# Nanobody substitutions against a bacterial methyltransferase

The target is a methyltransferase from Pseudomonadota, or possibly one domain of it.

Target sequence: MLIHRADALPELMEACGRRLGAVHLRFVHPEAEAPAIRVLVSARKGSRAPLVVLPPLVLHGPEGRFTDTAARLHAGQMRLPMRPSG

Starting nanobody (VHH): QVQLQESGGGLVQAGDSLRLSCAASGRDFIYYRMGWFRQAPGKEREFVAASSARGQYADSVKGRFTISRNNAKNTVYLQMNSLKPEDTAVYYCVAQEWESPGYFDDPEGDKYWGQGTQVTVSS

Here is the predicted structure of the unmutated complex.
Amino acid sequence: MLIHRADALPELMEACGRRLGAVHLRFVHPEAEAPAIRVLVSARKGSRAPLVVLPPLVLHGPEGRFTDTAARLHAGQMRLPMRPSG
Amino acid sequence: QVQLQESGGGLVQAGDSLRLSCAASGRDFIYYRMGWFRQAPGKEREFVAASSARGQYADSVKGRFTISRNNAKNTVYLQMNSLKPEDTAVYYCVAQEWESPGYFDDPEGDKYWGQGTQVTVSS
Repeated sequence: MLIHRADALPELMEACGRRLGAVHLRFVHPEAEAPAIRVLVSARKGSRAPLVVLPPLVLHGPEGRFTDTAARLHAGQMRLPMRPSG
Repeated sequence: QVQLQESGGGLVQAGDSLRLSCAASGRDFIYYRMGWFRQAPGKEREFVAASSARGQYADSVKGRFTISRNNAKNTVYLQMNSLKPEDTAVYYCVAQEWESPGYFDDPEGDKYWGQGTQVTVSS
């Protein structure tokens, strides 16, 4: 899994398109309605599976506190799956 | 790195309103959480407000102050209504990376501070 600035997405897609398939993206937003700041990328060499955009990770709730998910990831108590459930 | 410039401070009477502005220079404004601290004479810096959908506020200013943010203009605002003499302080615009592990309301940690703007509320 790779973590990049969200504004680097065009370069990432170009790089993935040469050799990688089964690209999965998860965007990280500071708040639910704010622009993404990071993108998490996984891919598989030699796969032809189509791109999937996974549900976003939101860091802060509307009162400005960390979401439960963000707090657990920060504390190392959880890992994000980079493949769909199933 | 971000540089911050406050404006809108001044001398007002109790009950008046003021609007503070903070212009951020540099790249990547969306990567920072923005907010305000203040420091009254002889006191430590205290948290006032931090940007979020509903805002995060110190108890002493809830209901009177409103923080807002305009990403297109790289600007954060503090609308201060029903000002009291105890609101007299230097007000600092503060930026912290969204991904920083520290809490915004903690004055210690990796924050970027403006130079401050004086607000004086007379009775």

The site combines strand residues R5, I37 and R38, helix residue H74, and loop residues P30, E31, P35, L59, H60 and P62 through F66. Numbering is sequential along each chain, without an antibody numbering scheme.

All structures and outcomes here are computed, from an assessment of predicted interfaces rather than from measurements. Each candidate is made from, and compared with, the working design, meaning the best so far.

## Candidate 1: I30L, S52G, G55Q

What happens with leucine at 30 in CDR1, plus glycine at 52 and glutamine at 55 in CDR2?

Result: The modelled interaction is about as strong as before, and the working design stays. Binder I30 rests against target I37, which leucine only brushes. Glycine lacks the hydroxyl of S52 and loses the hydrogen bond to the target's P62 backbone, while Q55 makes no lasting contact. Binder R33 also releases target G64. New packing of binder P101 on target F66 and binder Y103 on target R65 may compensate.

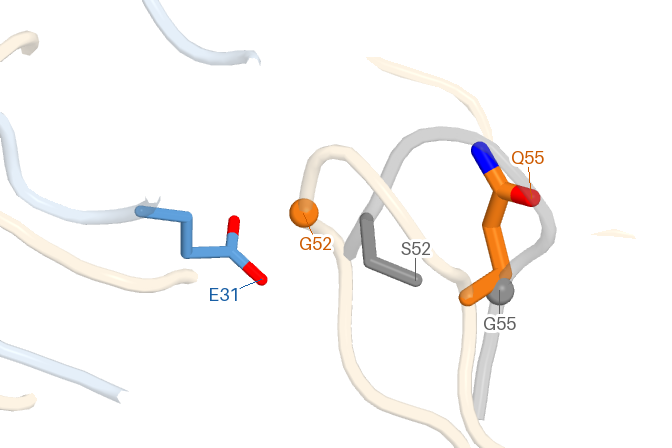
S52G and G55Q near target E31, with the old binder laid onto the new pose; old side chains are gray, new ones orange and target residues blue. Each close-up shows one of several predicted models, with close polar atoms joined by dashes; the text follows the consensus of the predictions, so the two can differ.

## Candidate 2: Y31R, R33Y, P101R

What if CDR1 swaps its tyrosine and arginine at 31 and 33, and CDR3 gains an arginine at 101?

Result: The set is predicted to diminish binding and is dropped. In the working design, binder Y31 lies against target R5 and I37, R33 hydrogen-bonds to the target's G64 backbone, and P101 sits on target H74. The candidate cannot be placed reliably, so its contacts are unknown. Arginine at 31 might be repelled by target R5.

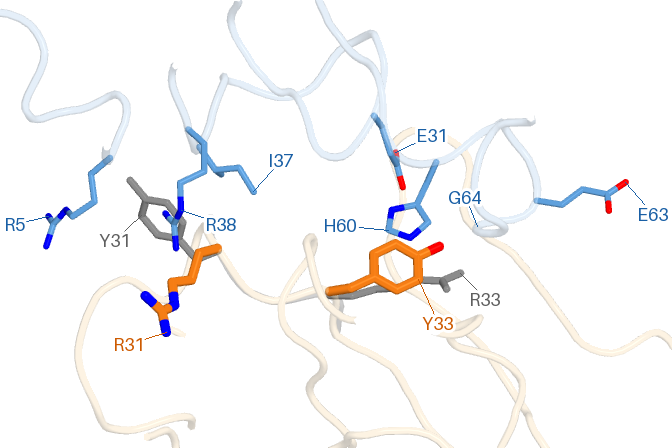
Y31R and R33Y, with target residues including R5, I37, R38 and G64.

## Candidate 3: E97S, G102Y, G109A

How does CDR3 respond to losing an acid and two glycines?

Result: The calculation shows no real preference, so nothing is carried forward. None of these positions holds a contact with the target, before or after. Binder Y103 gains a hydrogen bond to target R65 and P101 reaches target F66, but CDR2 loosens its hold on target P62. These indirect changes may cancel.

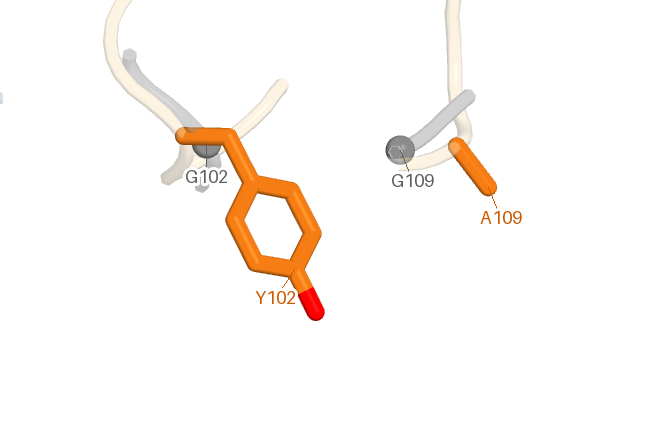
G102Y and G109A, with the old binder laid onto the new pose and no target residue close enough to draw.

## Candidate 4: S52A, W98P, G102D

What follows from alanine at 52 in CDR2, with proline at 98 and aspartate at 102 in CDR3?

Result: The modelled interaction gets weaker, and the candidate is set aside. No dependable binding position emerges. Binder W98 normally spreads its rings across target P30, E31 and H60, an area that proline is too small to cover. That is a plausible cause, though the missing S52 hydroxyl or the new charge at 102 could contribute.

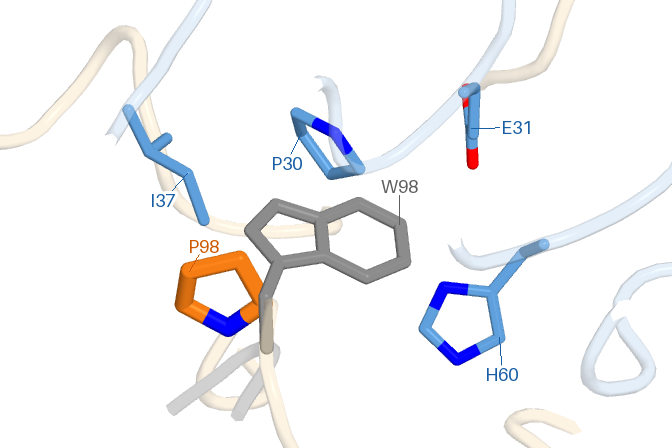
W98P with target P30, E31, I37 and H60.

## Candidate 5: D28W, G55I, E99D

What do bulkier residues at 28 and 55 do alongside a shorter acid at 99?

Result: This combination is disfavored by the calculation and is not kept. Its placement is uncertain. In the working design, binder D28 forms a salt bridge with target R5, and binder E99 forms one with target R38 while lying against I37. Tryptophan has no charge to offer, and aspartate may fall short of R38. Isoleucine also stiffens a CDR2 position that grazes target P62 and E63.

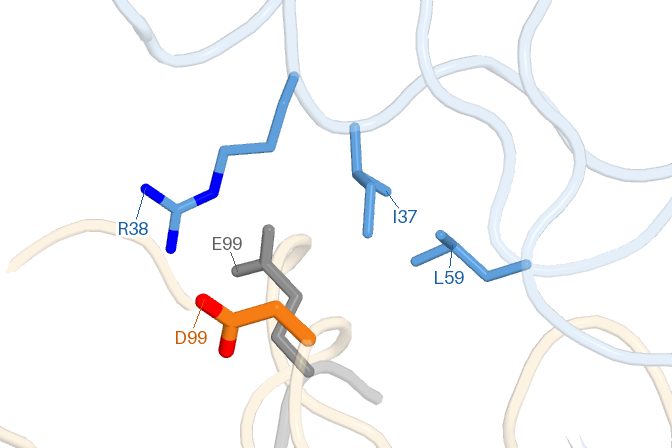
E99D with target I37, R38 and L59.

## Candidate 6: Q56E, E99R, S100G

What if CDR2 gains an acid while CDR3 reverses a charge and takes a glycine?

Result: Predicted binding diminishes, leaving the working design in place. The model finds no convincing arrangement. Arginine at 99 would face target R38 with a like charge, and E56 could sit uneasily near target E63. Binder S100 only skims target F66, so the charge changes are likelier causes, though neither is isolated.

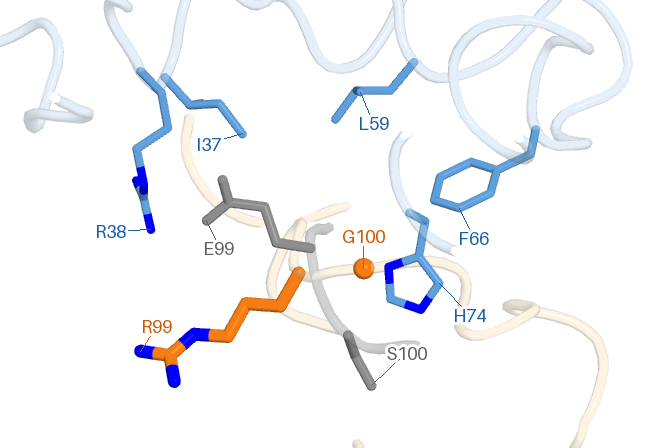
E99R and S100G with target I37, R38, L59, F66 and H74.

## Candidate 7: I30H, R54H, S100M

How does the binder fare with histidines at 30 and 54 and methionine at 100?

Result: The calculation disfavors the trio, which is discarded. The predicted complex is too uncertain to reveal new contacts. The substitutions replace binder I30 against target I37, remove the arginine that pairs with target E63, and add bulk near target F66. Any of these could matter.

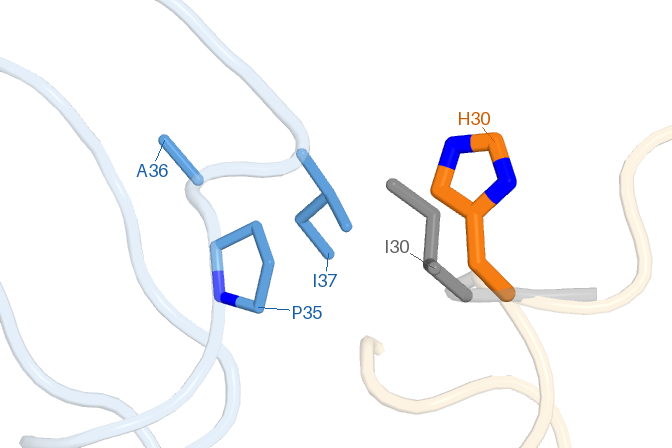
I30H with target P35, A36 and I37.

## Candidate 8: I30H

What does histidine at 30 do by itself?

Result: Predicted binding is essentially unchanged, and isoleucine stays. Histidine only glances off target I37, so close packing there seems dispensable. The previous loss therefore probably involves R54H, S100M or the combination.

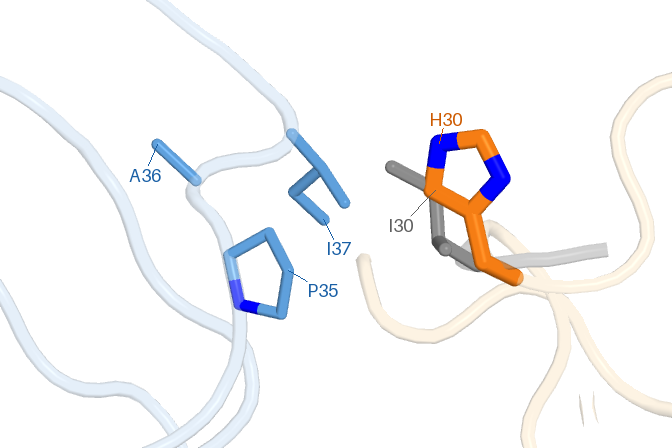
The single substitution I30H with target P35, A36 and I37.

## Candidate 9: Y31F

What comes of removing the hydroxyl from the ring at 31 in CDR1?

Result: The modelled interaction gets stronger, and Y31F enters the working design. Phenylalanine keeps tyrosine's contacts with target R5 and I37 and also packs against R38. A less polar ring may sit better among isoleucine and the hydrocarbon stems of these arginines.

The binder also shifts. Its P101 meets target F66 and its Y103 meets target R65, while S52 and A53 give up their hydrogen bond and packing with target P62.

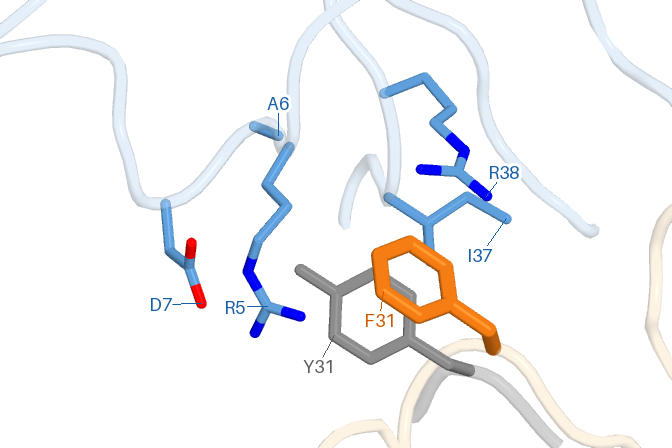
Y31F with target R5, A6, D7, I37 and R38.

## Candidate 10: R54K

Does it matter which positive side chain occupies 54 in CDR2?

Result: The calculation is about indifferent, and arginine remains. In the shifted arrangement, neither residue engages the target consistently, which probably explains why this conservative substitution matters so little.

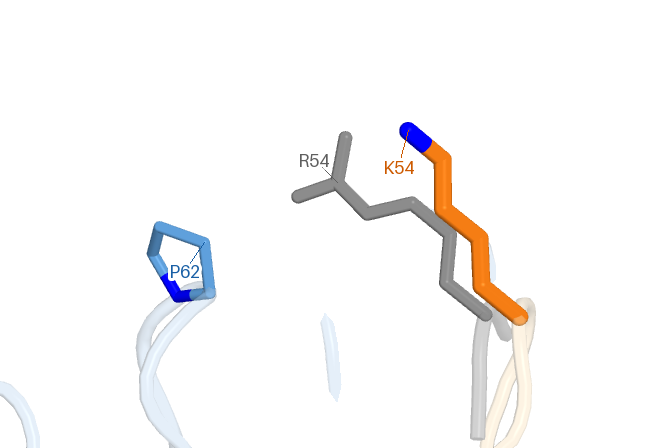
R54K with target P62.

## Candidate 11: R27P, F31M, S52I

What happens with proline at 27, methionine at 31 and isoleucine at 52?

Result: The modelled interaction gets much weaker, and none is kept. There is no trustworthy structure to inspect. Flexible methionine may be a poor replacement for the flat F31 ring against target R5, I37 and R38. Proline could also distort CDR1 near target R5, and isoleucine could crowd target E31, which binder S52 just reaches.

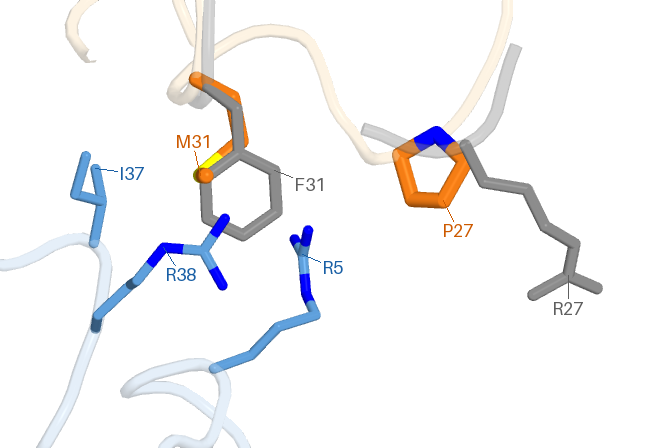
F31M and R27P with target R5, I37 and R38.

## Candidate 12: R54K, E97S, Y103D

What if lysine at 54 is joined by serine at 97 and aspartate at 103 in CDR3?

Result: Together they are predicted to boost binding, and all join the working design. Positions 54 and 97 have no stable target contact before or after. Binder Y103 packs against target R65, whereas aspartate touches it only lightly, so the contacts do not explain the gain. Attraction between D103 and R65 is plausible, and R54K alone makes little difference, but Y103D is not isolated.

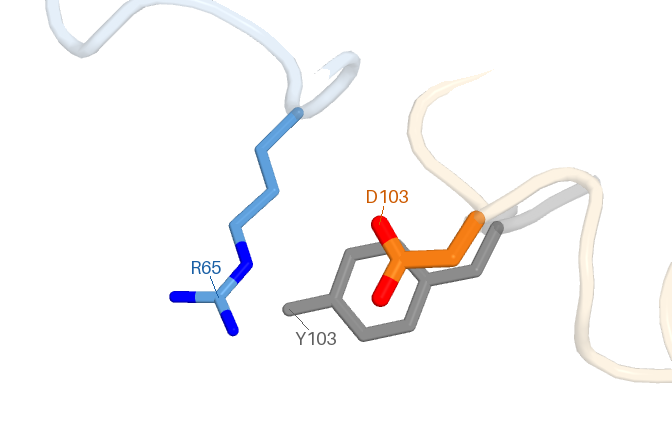
Y103D with target R65.

## Candidate 13: I30L

How does leucine alone compare with isoleucine at 30?

Result: The modelled interaction holds about level, so the working design is retained. Leucine trades packing on target I37 for light contact with target P30, P35 and I37. Binder E99 also replaces W98 against target I37, apparently an even exchange.

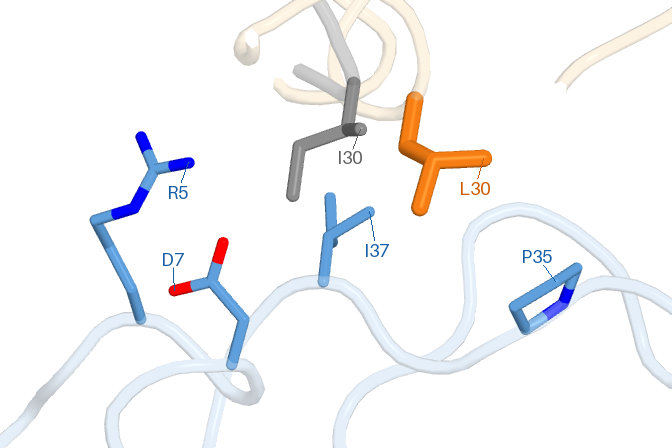
I30L with target R5, D7, P35 and I37.

## Candidate 14: R27K, D28E, S52D

What do charge-preserving substitutions at 27 and 28 do together with an acid at 52?

Result: They are disfavored by the calculation and left behind. Binder K27 keeps the backbone hydrogen bond to target R5, but the longer E28 loses the salt bridge that D28 makes there. Binder D52 presses against target E31, bringing negative charges together. Both changes probably cost something, and a new salt bridge from binder D103 to target R65 does not make up the difference.

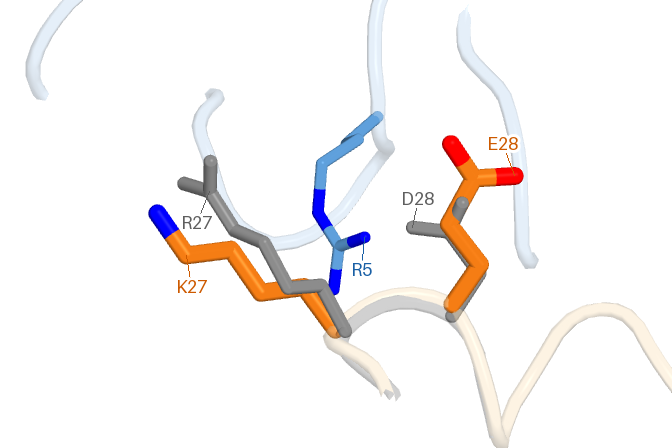
R27K and D28E with target R5.

## Candidate 15: D28Y, I30Y, Q56Y

What is the effect of tyrosines at 28 and 30 in CDR1 and 56 in CDR2?

Result: The substitutions are predicted to diminish binding and are not adopted. Binder Y28 packs on and hydrogen-bonds to target R5, replacing the salt bridge. Y30 keeps the packing on target I37 and adds a hydrogen bond to target D7, while Y56 loses a faint contact with target E63. Binder R27 and W98 also lose their contacts with target R5 and I37, respectively. The new hydrogen bonds may be worth less than the lost charge pair.

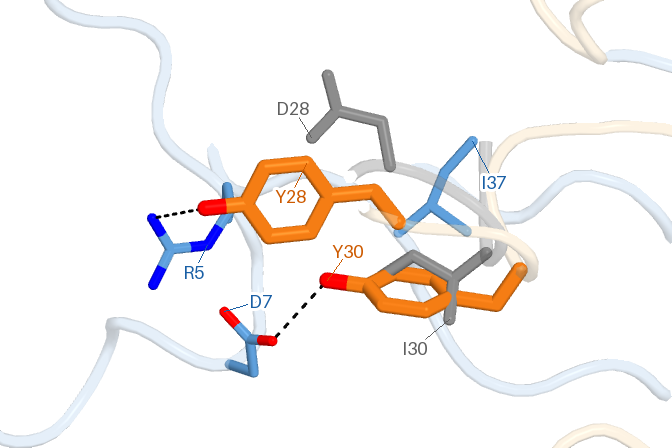
I30Y and D28Y with target R5, D7 and I37.

## Candidate 16: I30L, G102Y, G109A

What happens when leucine at 30 accompanies the replacement of two CDR3 glycines?

Result: This set is favored by the calculation and becomes the working design. Binder L30 packs on target P35 instead of I37, while 102 and 109 still have no persistent target contact. Binder R33 regains its packing on target G64, and S52 and A53 re-engage target P62, although R27 loses its hydrogen bond to target R5 and W98 leaves target I37.

Since I30L alone changes little, the glycine replacements probably contribute, perhaps by shaping CDR3. They bring no gain in candidate 3, so context seems to matter.

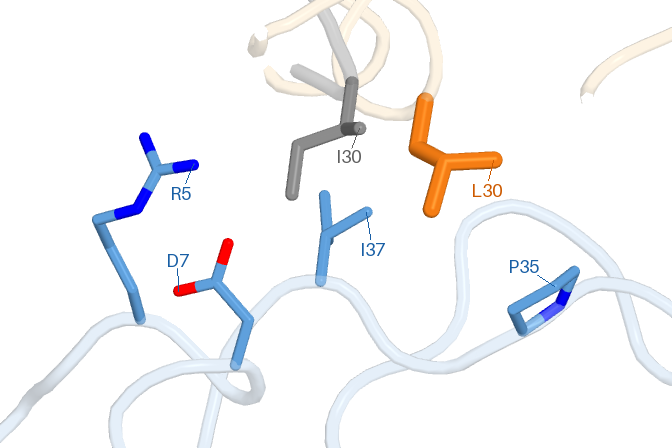
I30L, from this combination, with target R5, D7, P35 and I37.

## The final design

Candidate 16 is the best overall, carrying I30L, Y31F, R54K, E97S, G102Y, Y103D and G109A. Its modelled interaction is much stronger than the starting one, and its interface is predicted with moderate confidence.

Final sequence: QVQLQESGGGLVQAGDSLRLSCAASGRDFLFYRMGWFRQAPGKEREFVAASSAKGQYADSVKGRFTISRNNAKNTVYLQMNSLKPEDTAVYYCVAQSWESPYDFDDPEADKYWGQGTQVTVSS

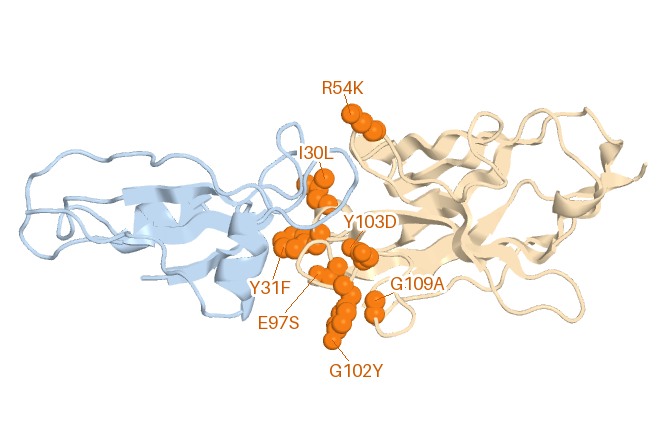
The whole final complex, with the target pale blue, the binder pale orange and side chains that differ from the start as orange spheres.

## What does this target want from a binder?

The predictions favor phenylalanine at binder position 31, against target R5, I37 and R38, the only gain traced to a single substitution. They also favor acids facing the target's arginines: D28 with R5, E99 with R38 and D103 with R65. Length may matter as well as charge, since candidates containing E28 or D99 fare worse.

In the favored model, the broad rings of binder W98 cover target P30, E31 and H60, and compact P101 meets target F66 and H74. Binder R33 and the small, polar S52 hydrogen-bond to the target backbone at G64 and P62, with A53 and K54 packing on P62. Position 30 is more tolerant, accepting isoleucine, leucine or histidine.

The calculations argue against like charges facing target R5, R38 or E31, bulky residues at binder position 52, and losing the rings at 31 or 98. These cautions are inferences from grouped substitutions, and whether any of these designs really binds remains unknown.